# Designing a nanobody against a beta-ketoacyl synthase

The target is a beta-ketoacyl synthase from Cutibacterium avidum, possibly a single domain of it.

Target sequence: MVMTVRARGSKASWKVLAGDQIIGRLDRWITARGMRFYSAIAYHPTTGTPIRLEASSDMSERIELILRAWHDPESYTPHSPW

Starting nanobody, numbered sequentially along the chain: QVQLVESGGGLVQPGGSLRLSCVDSRSISRYPFMNWYRQAPGKERELVAALTNAGFWKYADSVKGRFTISRDNAKNTVYLQMRDLKPEDTAVYYCNLENEGDEEDSPWGQGTQVTVSS

The two are predicted to dock like this:
């Protein structure tokens, strides 16, 4: 699994890869009060549709979750919190 | 200077529900982060839920599956729907709108008291 970083201002971004395939994306956010979390998107393996996943303070947890969603996208059907 | 107004708290029995509201005289859509915190007596203030203007979310483990953060930009309001309330949820709840880490914090509001008691 290979990741690339693009940092811009107070954000950092990663593409998450399995082999040569981009399977998701992570963004690290830092709030004014110092809260850090990683927002995560997995791409649907067939359609490429982005699947938003819950954020976490643990980057490795989000990488693992992206990989799980890549292999089993139906278990991660999006549920809007609004 | 910031006028955040939290409301919707009250006294409720265990297992009950409440919906908290947060209204800001400024537009909530200008802030990348909309959060709910809580503070119980003698304890540190803790994050309960966060929502970004890009539609990402995070919940504290203790409330996951029971609380839902949401927003209504037309009403300039952020919500916290609380279900299956427990005595340990008793706290003053604070709404907070935040910028990214290089920008100045918003001050805290007065909060709204939630009391869960049998």
């Amino acid at each position: 699994m290979v990741m690339t970083v693009r940092a811009r201002g107070s954000k950092a971004s990663w593409k998450v890869l399995a082999g040569d395939q981009i399977i998701g994306r992570l963004d690290r956010w830092i709030t004014a009060r110092g809260m850090r979390f990683y927002s995560a998107i997995a791409y649907h393996p067939t359609t490429g549709t982005p699947i938003r996943l819950e954020a976490s303070s643990d980057m490795s947890e989000r990488i693992e979750l992206i990989l799980r969603a890549w292999h089993d996208p139906e278990s991660y059907t999006p549920h809007s919190p609004w | 200077q910031v006028q955040l107004v939290e409301s919707g708290g009250g006294l409720v029995q265990p297992g009950g529900s409440l919906r908290l509201s947060c209204v800001d005289s400024r537009s909530i859509s200008r802030y990348p982060f909309m959060n709910w915190y809580r503070q119980a007596p003698g304890k540190e203030r803790e994050l309960v839920a966060a929502l970004t203007n890009a539609g990402f979310w995070k919940y504290a483990d203790s409330v996951k599956g029971r609380f839902t953060i949401s927003r209504d930009n037309a009403k300039n309001t952020v919500y916290l729907q609380m279900r299956d309330l427990k005595p340990e949820d008793t706290a003053v709840y604070y709404c907070n709108l935040e910028n990214e880490g290089d920008e100045e914090d918003s001050p805290w509001g007065q909060g709204t008291q939630v009391t869960v008691s049998s």

All structures and binding outcomes here are computed predictions, untested by experiment.

## CDR2, CDR1 and the target's strands

Problem: Is the T52I/N53S variant predicted to strengthen or weaken binding?

Solution: To strengthen it greatly, making it the running best. The starting design has no reliable placement on the target. Now, in CDR2, Ile52 rests against the target's Trp29 and Phe37, and Ser53 also meets Trp29. Replacing threonine's hydroxyl with hydrocarbon plausibly suits these rings, though either edit may contribute.

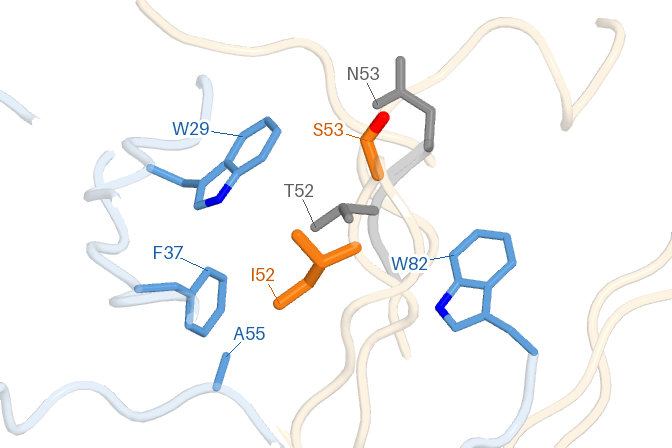
T52I/N53S near target Trp29 and Phe37, with old side chains gray, new ones orange and target residues blue. Throughout, dashed lines are the polar contacts of just the one model drawn; the text goes by what most predictions agree on, which may be fewer bonds.

Problem: Does F56L/K58Q sacrifice predicted binding strength?

Solution: Yes, heavily, so the running best stands. In it, CDR2's Phe56 lies against target Ser39, Ala40, Ile41 and Arg52, while Lys58 reaches Phe37 and Ala55. The variant cannot be placed reliably, perhaps because the smaller side chains cover too little surface.

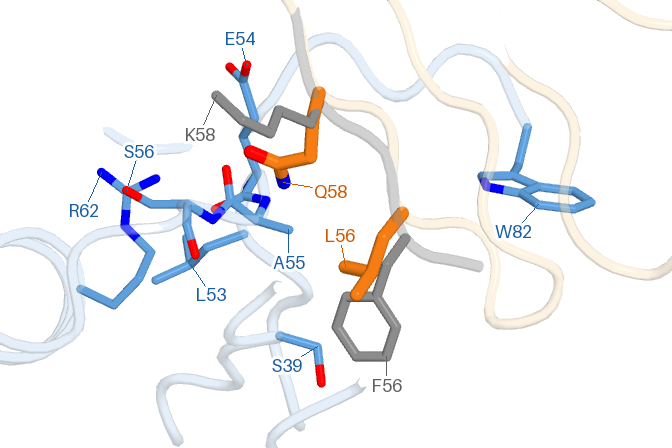
F56L/K58Q laid onto the earlier pose, near target Ser39, Ala55 and Trp82.

Problem: Any predicted binding penalty from F33V/Y59H?

Solution: Yes, a large one, and the pair is dropped. CDR1's Phe33 normally meets target Trp29, Thr31 and Phe37, and CDR2's Tyr59 hydrogen-bonds through its backbone to Glu54. No clear pose survives. Histidine could keep a backbone bond, so losing the Phe33 ring is the likelier cause.

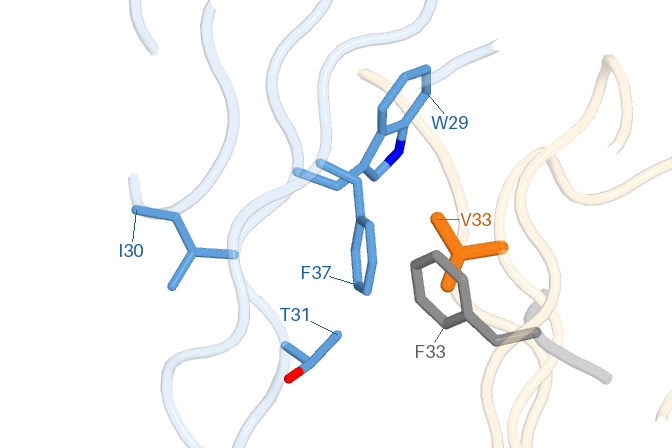
F33V beside target Trp29, Thr31 and Phe37.

## CDR3 and its neighbouring loops

Problem: Does P32L/E98D leave predicted binding unchanged?

Solution: No, it falls sharply, and neither edit is kept. CDR1's Pro32 has no consistent target contact, but CDR3's Glu98 hydrogen-bonds to target Thr31 and forms a salt bridge with Arg33. The variant's placement is uncertain. Aspartate keeps the charge with less reach, and removing proline may loosen CDR1.

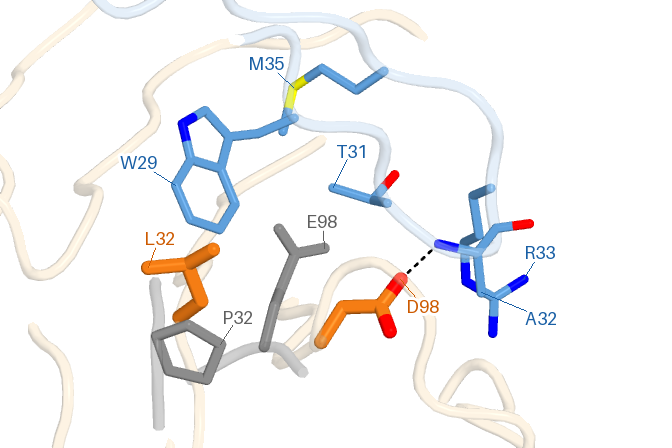
P32L/E98D near target Thr31, Ala32 and Arg33.

Problem: Label E100Y/D105W as a predicted gain, loss or neutral for binding.

Solution: A large loss; the running best stays. In CDR3, Glu100 leans on target Trp29 and Asp105 pairs with Arg33. With aromatics at both positions, no dependable complex emerges. The added bulk or the missing negative charges could be responsible.

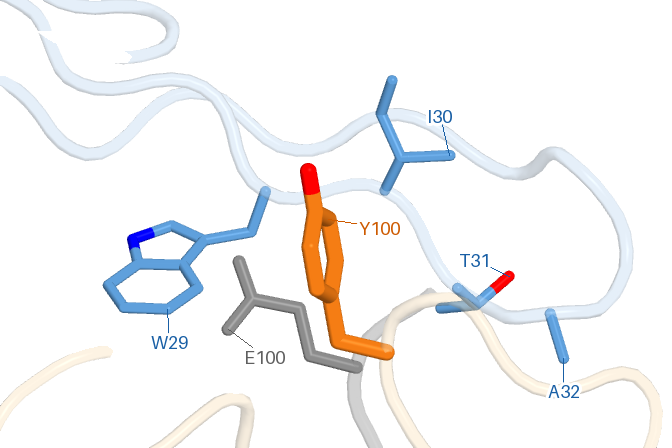
E100Y near target Trp29, Ile30 and Thr31.

Problem: Is F56Y/G101Y predicted to strengthen or weaken binding?

Solution: To weaken it greatly, so it is discarded. CDR3's Gly101 makes backbone hydrogen bonds with the backbone of target Ile30 and Ala32, a close approach that a ring could obstruct. Tyr56 meanwhile adds a hydroxyl where phenylalanine meets Ile41. Without a trustworthy pose, the effects cannot be separated.

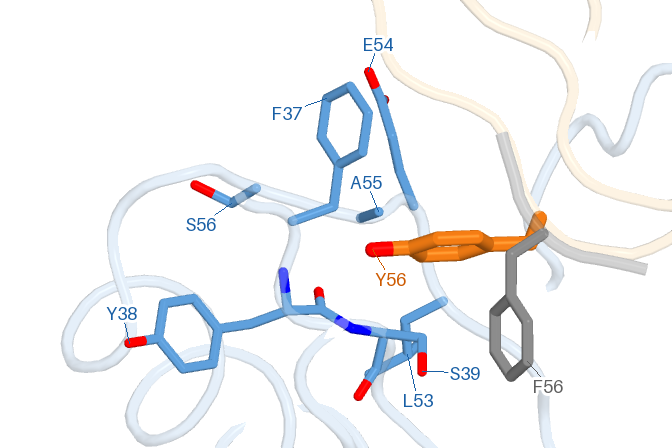
F56Y laid onto the earlier pose, near target Phe37, Tyr38 and Ser39.

Problem: Does A54G/E98D sacrifice predicted binding strength?

Solution: Yes, a great deal, and the pair is set aside. CDR2's Ala54 bonds to target Arg52 through its backbone, which glycine can also do, yet the variant finds no settled position. Shortening Glu98, the partner of target Thr31 and Arg33, is shared with round 4 and is a reasonable suspect.

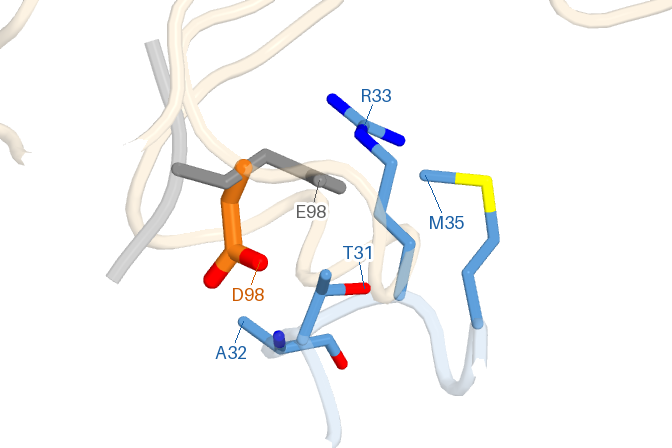
E98D laid onto the earlier pose, near target Thr31 and Arg33.

## Around Trp29 and Phe37

Problem: Any predicted binding penalty from I52V/N96D?

Solution: Yes, a severe one; the running best holds. Valine offers less hydrocarbon than Ile52 to target Trp29 and Phe37. Asp96 adds charge at the base of CDR3, where asparagine only grazes target Arg33. Either could explain why the placement becomes unreliable.

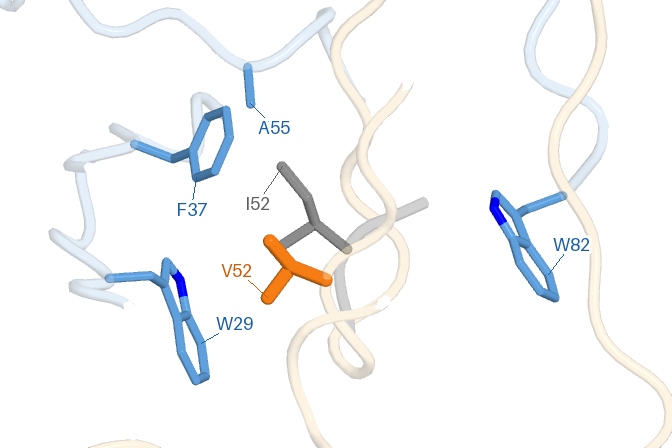
I52V beside target Trp29 and Phe37.

Problem: Does F33L/G101F leave predicted binding unchanged?

Solution: No, it drops steeply, and both edits are abandoned. Leucine removes the flat ring facing target Trp29 and Phe37, while Phe101 puts bulk where the binder's backbone approaches Ile30 and Ala32. The pose is unresolved, as with the earlier substitutions at these positions.

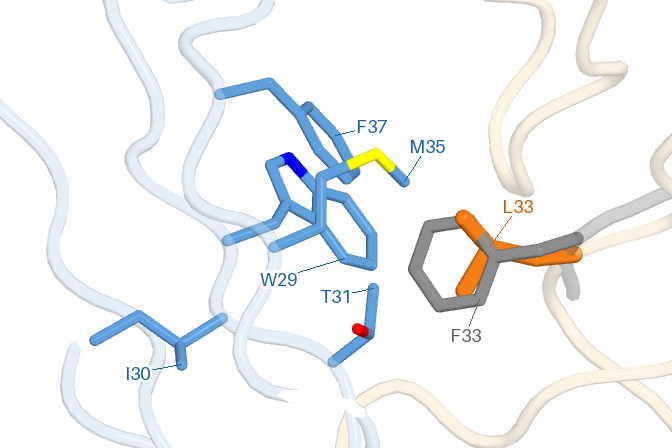
F33L near target Trp29, Thr31 and Phe37.

## The Arg52 and Arg33 ends of the site

Problem: Label G55L/N99Q as a predicted gain, loss or neutral for binding.

Solution: A loss, so it is not kept. CDR2's Gly55 only brushes target Arg52, Ser80 and Trp82, whereas Leu55 presses against Arg52. CDR3's Gln99 preserves the backbone bond to target Ala32, and binder Phe33 gains Ile30. However, binder Leu51 loses Pro81 and Trp82, and Ala54 loses its bond to Arg52, suggesting that leucine displaces the loop.

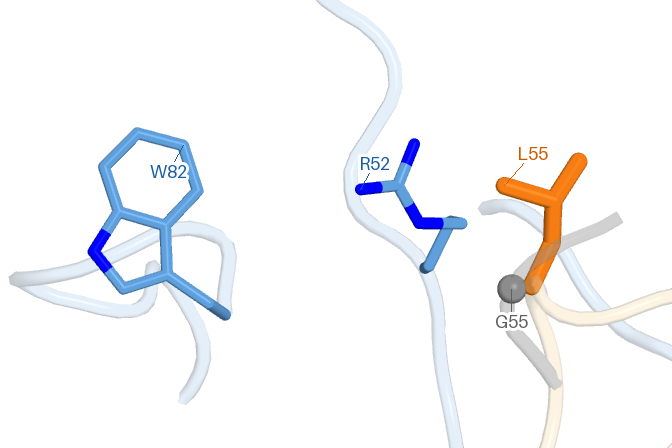
G55L beside target Arg52 and Trp82.

Problem: Is A54Q/G55W predicted to strengthen or weaken binding?

Solution: To weaken it greatly; the running best remains. Two small CDR2 residues beside target Arg52 become large ones, and no convincing pose results. This turn probably has little spare room.

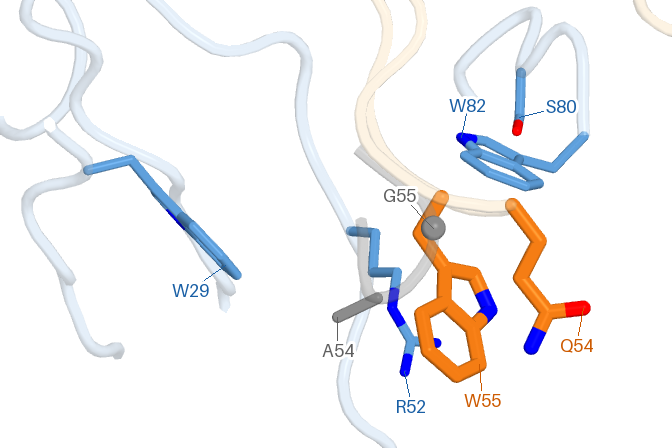
A54Q/G55W laid onto the earlier pose, near target Arg52, Ser80 and Trp82.

Problem: Does E98L/D105I sacrifice predicted binding strength?

Solution: Yes, substantially, and it is dropped. Both CDR3 acids form salt bridges with target Arg33, and Glu98 also bonds to Thr31. Hydrocarbon side chains can do neither, which may be why the variant lacks a clear placement.

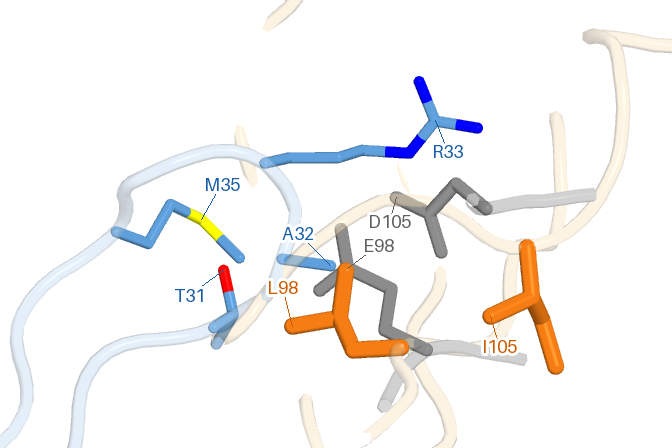
E98L/D105I laid onto the earlier pose, near target Thr31 and Arg33.

## Across CDR2 and CDR3

Problem: Any predicted binding penalty from I52T/E104Y?

Solution: Yes, a large one, so Ile52 stays. Thr52 still touches target Phe37 but loses Trp29, as does binder Ser53. Binder Leu47 and Leu51 also lose Phe37 and Pro81, respectively. In CDR3, Tyr104 merely skims target Ala32, where glutamate has no regular contact. The pattern suggests that isoleucine helps seat the whole loop.

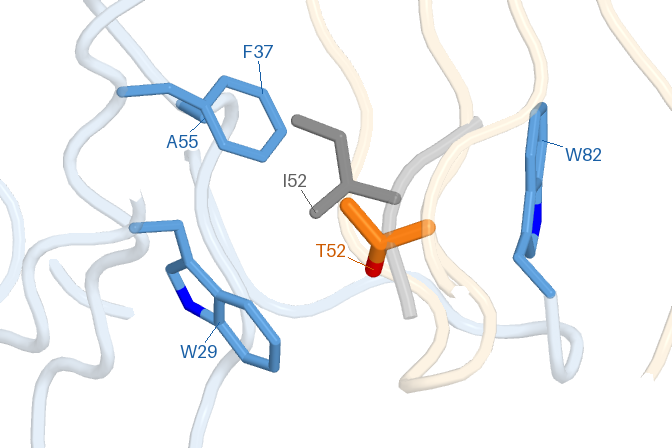
I52T beside target Trp29 and Phe37.

Problem: Does F56Y/S106D leave predicted binding unchanged?

Solution: No, it goes far down, and the running best stands. Tyr56 keeps target Ser39 and Ile41 but gives up Ala40, Arg52 and the backbone bond to Trp82, while binder Leu51 loses Pro81. CDR3's Asp106 retains serine's backbone bond to Arg33. The lost contacts point toward a poorly accommodated hydroxyl at position 56.

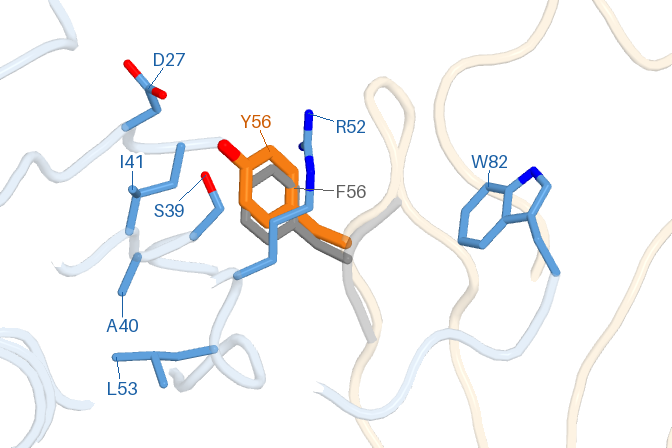
F56Y near target Ser39, Ile41, Arg52 and Trp82.

Problem: Label K58F/E98D as a predicted gain, loss or neutral for binding.

Solution: A loss, and it is set aside. Phe58 keeps target Ala55 but trades Phe37 for Ser56. Asp98 touches Thr31 and bonds to Ala32's backbone, leaving Arg33, which binder Glu103 picks up. Binder Glu100 loses Trp29, and Gly101 its bond to Ile30. Aspartate can thus be accommodated, but apparently with a rearranged CDR3.

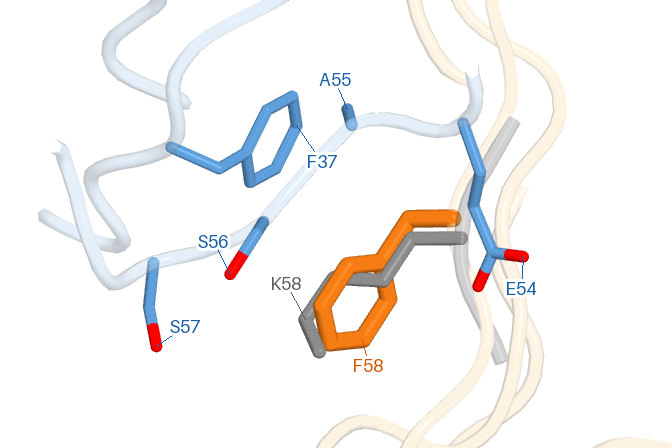
K58F near target Phe37, Ala55 and Ser56.

Problem: Is S53K/S106D predicted to strengthen or weaken binding?

Solution: To weaken it, so neither edit carries forward. Lys53 touches target Trp29 as serine does, Asp106 keeps the backbone bond to Arg33, and binder Glu98 adds contact with Thr31. The contacts do not explain this decline.

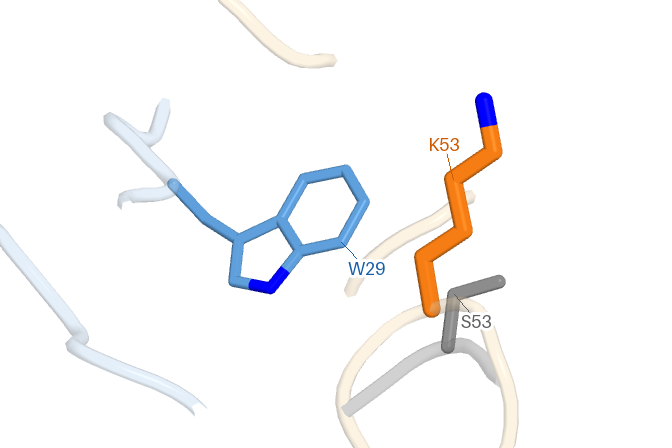
S53K beside target Trp29.

Problem: Does L51V/G55I sacrifice predicted binding strength?

Solution: Yes, severely; the running best is retained. Valine shortens the CDR2 side chain that reaches target Pro81 and Trp82, and isoleucine adds branching beside Arg52. The pose becomes uncertain, consistent with the other enlargements of Gly55.

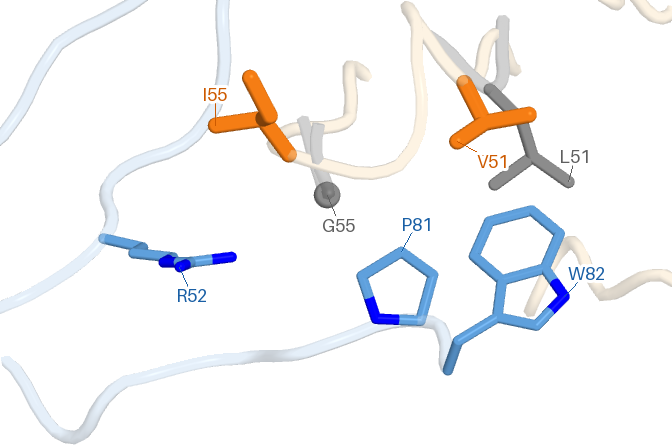
L51V/G55I near target Arg52, Pro81 and Trp82.

Problem: Any predicted binding penalty from A54G/E103P?

Solution: None; it is a bonus, and this becomes the running best. Gly54 keeps the backbone bond to target Arg52. Where CDR3's Glu103 hardly reaches target Ala32, Pro103 nestles against Ala32 and Arg33 and bonds to Arg33 through its backbone. Binder Ala50 gains Phe37, although Glu98 and Asp105 no longer lie against Arg33 and Gly101 loses its bond to Ile30. Proline may stiffen the loop usefully, but neither edit is tested alone.

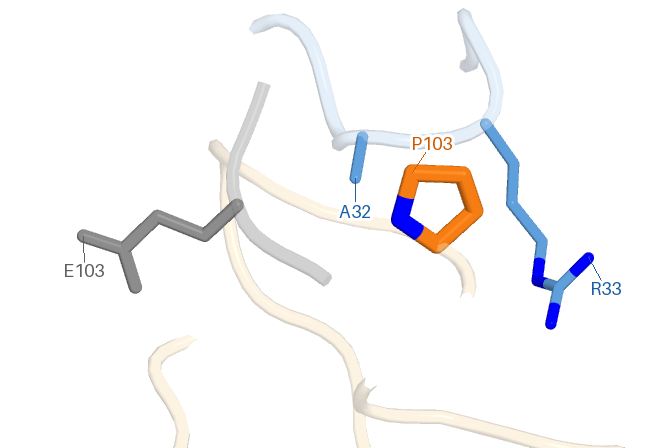
E103P beside target Ala32 and Arg33, with the old binder laid onto the new pose.

## The whole interface

The overall best carries T52I/N53S/A54G/E103P. It is predicted to bind far better than the start, with a moderately confident interface.

Final sequence: QVQLVESGGGLVQPGGSLRLSCVDSRSISRYPFMNWYRQAPGKERELVAALISGGFWKYADSVKGRFTISRDNAKNTVYLQMRDLKPEDTAVYYCNLENEGDPEDSPWGQGTQVTVSS

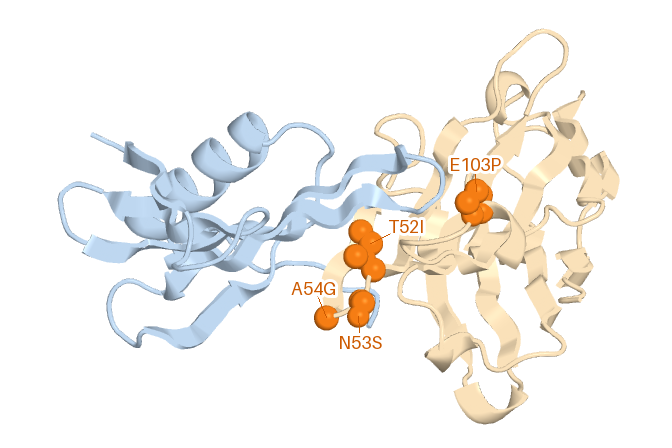
The final complex, with the target pale blue, the binder pale orange and side chains that differ from the start as orange spheres.

The predictions favor hydrophobic cover for the target's Trp29, Met35 and Phe37, supplied by binder Phe33, Ile52, Tyr37 and Leu47. They also favor Phe56 against target Ser39, Ala40, Ile41 and Arg52, and Leu51 against Pro81 and Trp82. Binder Trp57, never edited, spans target Arg52 to Glu54 and the loop around Ser80, while framework Lys64 pairs with Glu54.

Near target Arg52, the favored turn is compact, with glycines at binder positions 54 and 55. At target Ala32 and Arg33, the favored CDR3 offers Pro103 and backbone hydrogen bonds from Asn99, Pro103 and Ser106. Glu98, Gly101 and Asp105 are worth keeping, since every variant replacing them fares worse, although none is a steady contact in the final model.

Since all edits come in pairs, the cautions are inferences: avoid shrinking binder Phe33, Leu51 or Ile52, replacing Phe56 even with tyrosine, and adding bulk at positions 55 or 101.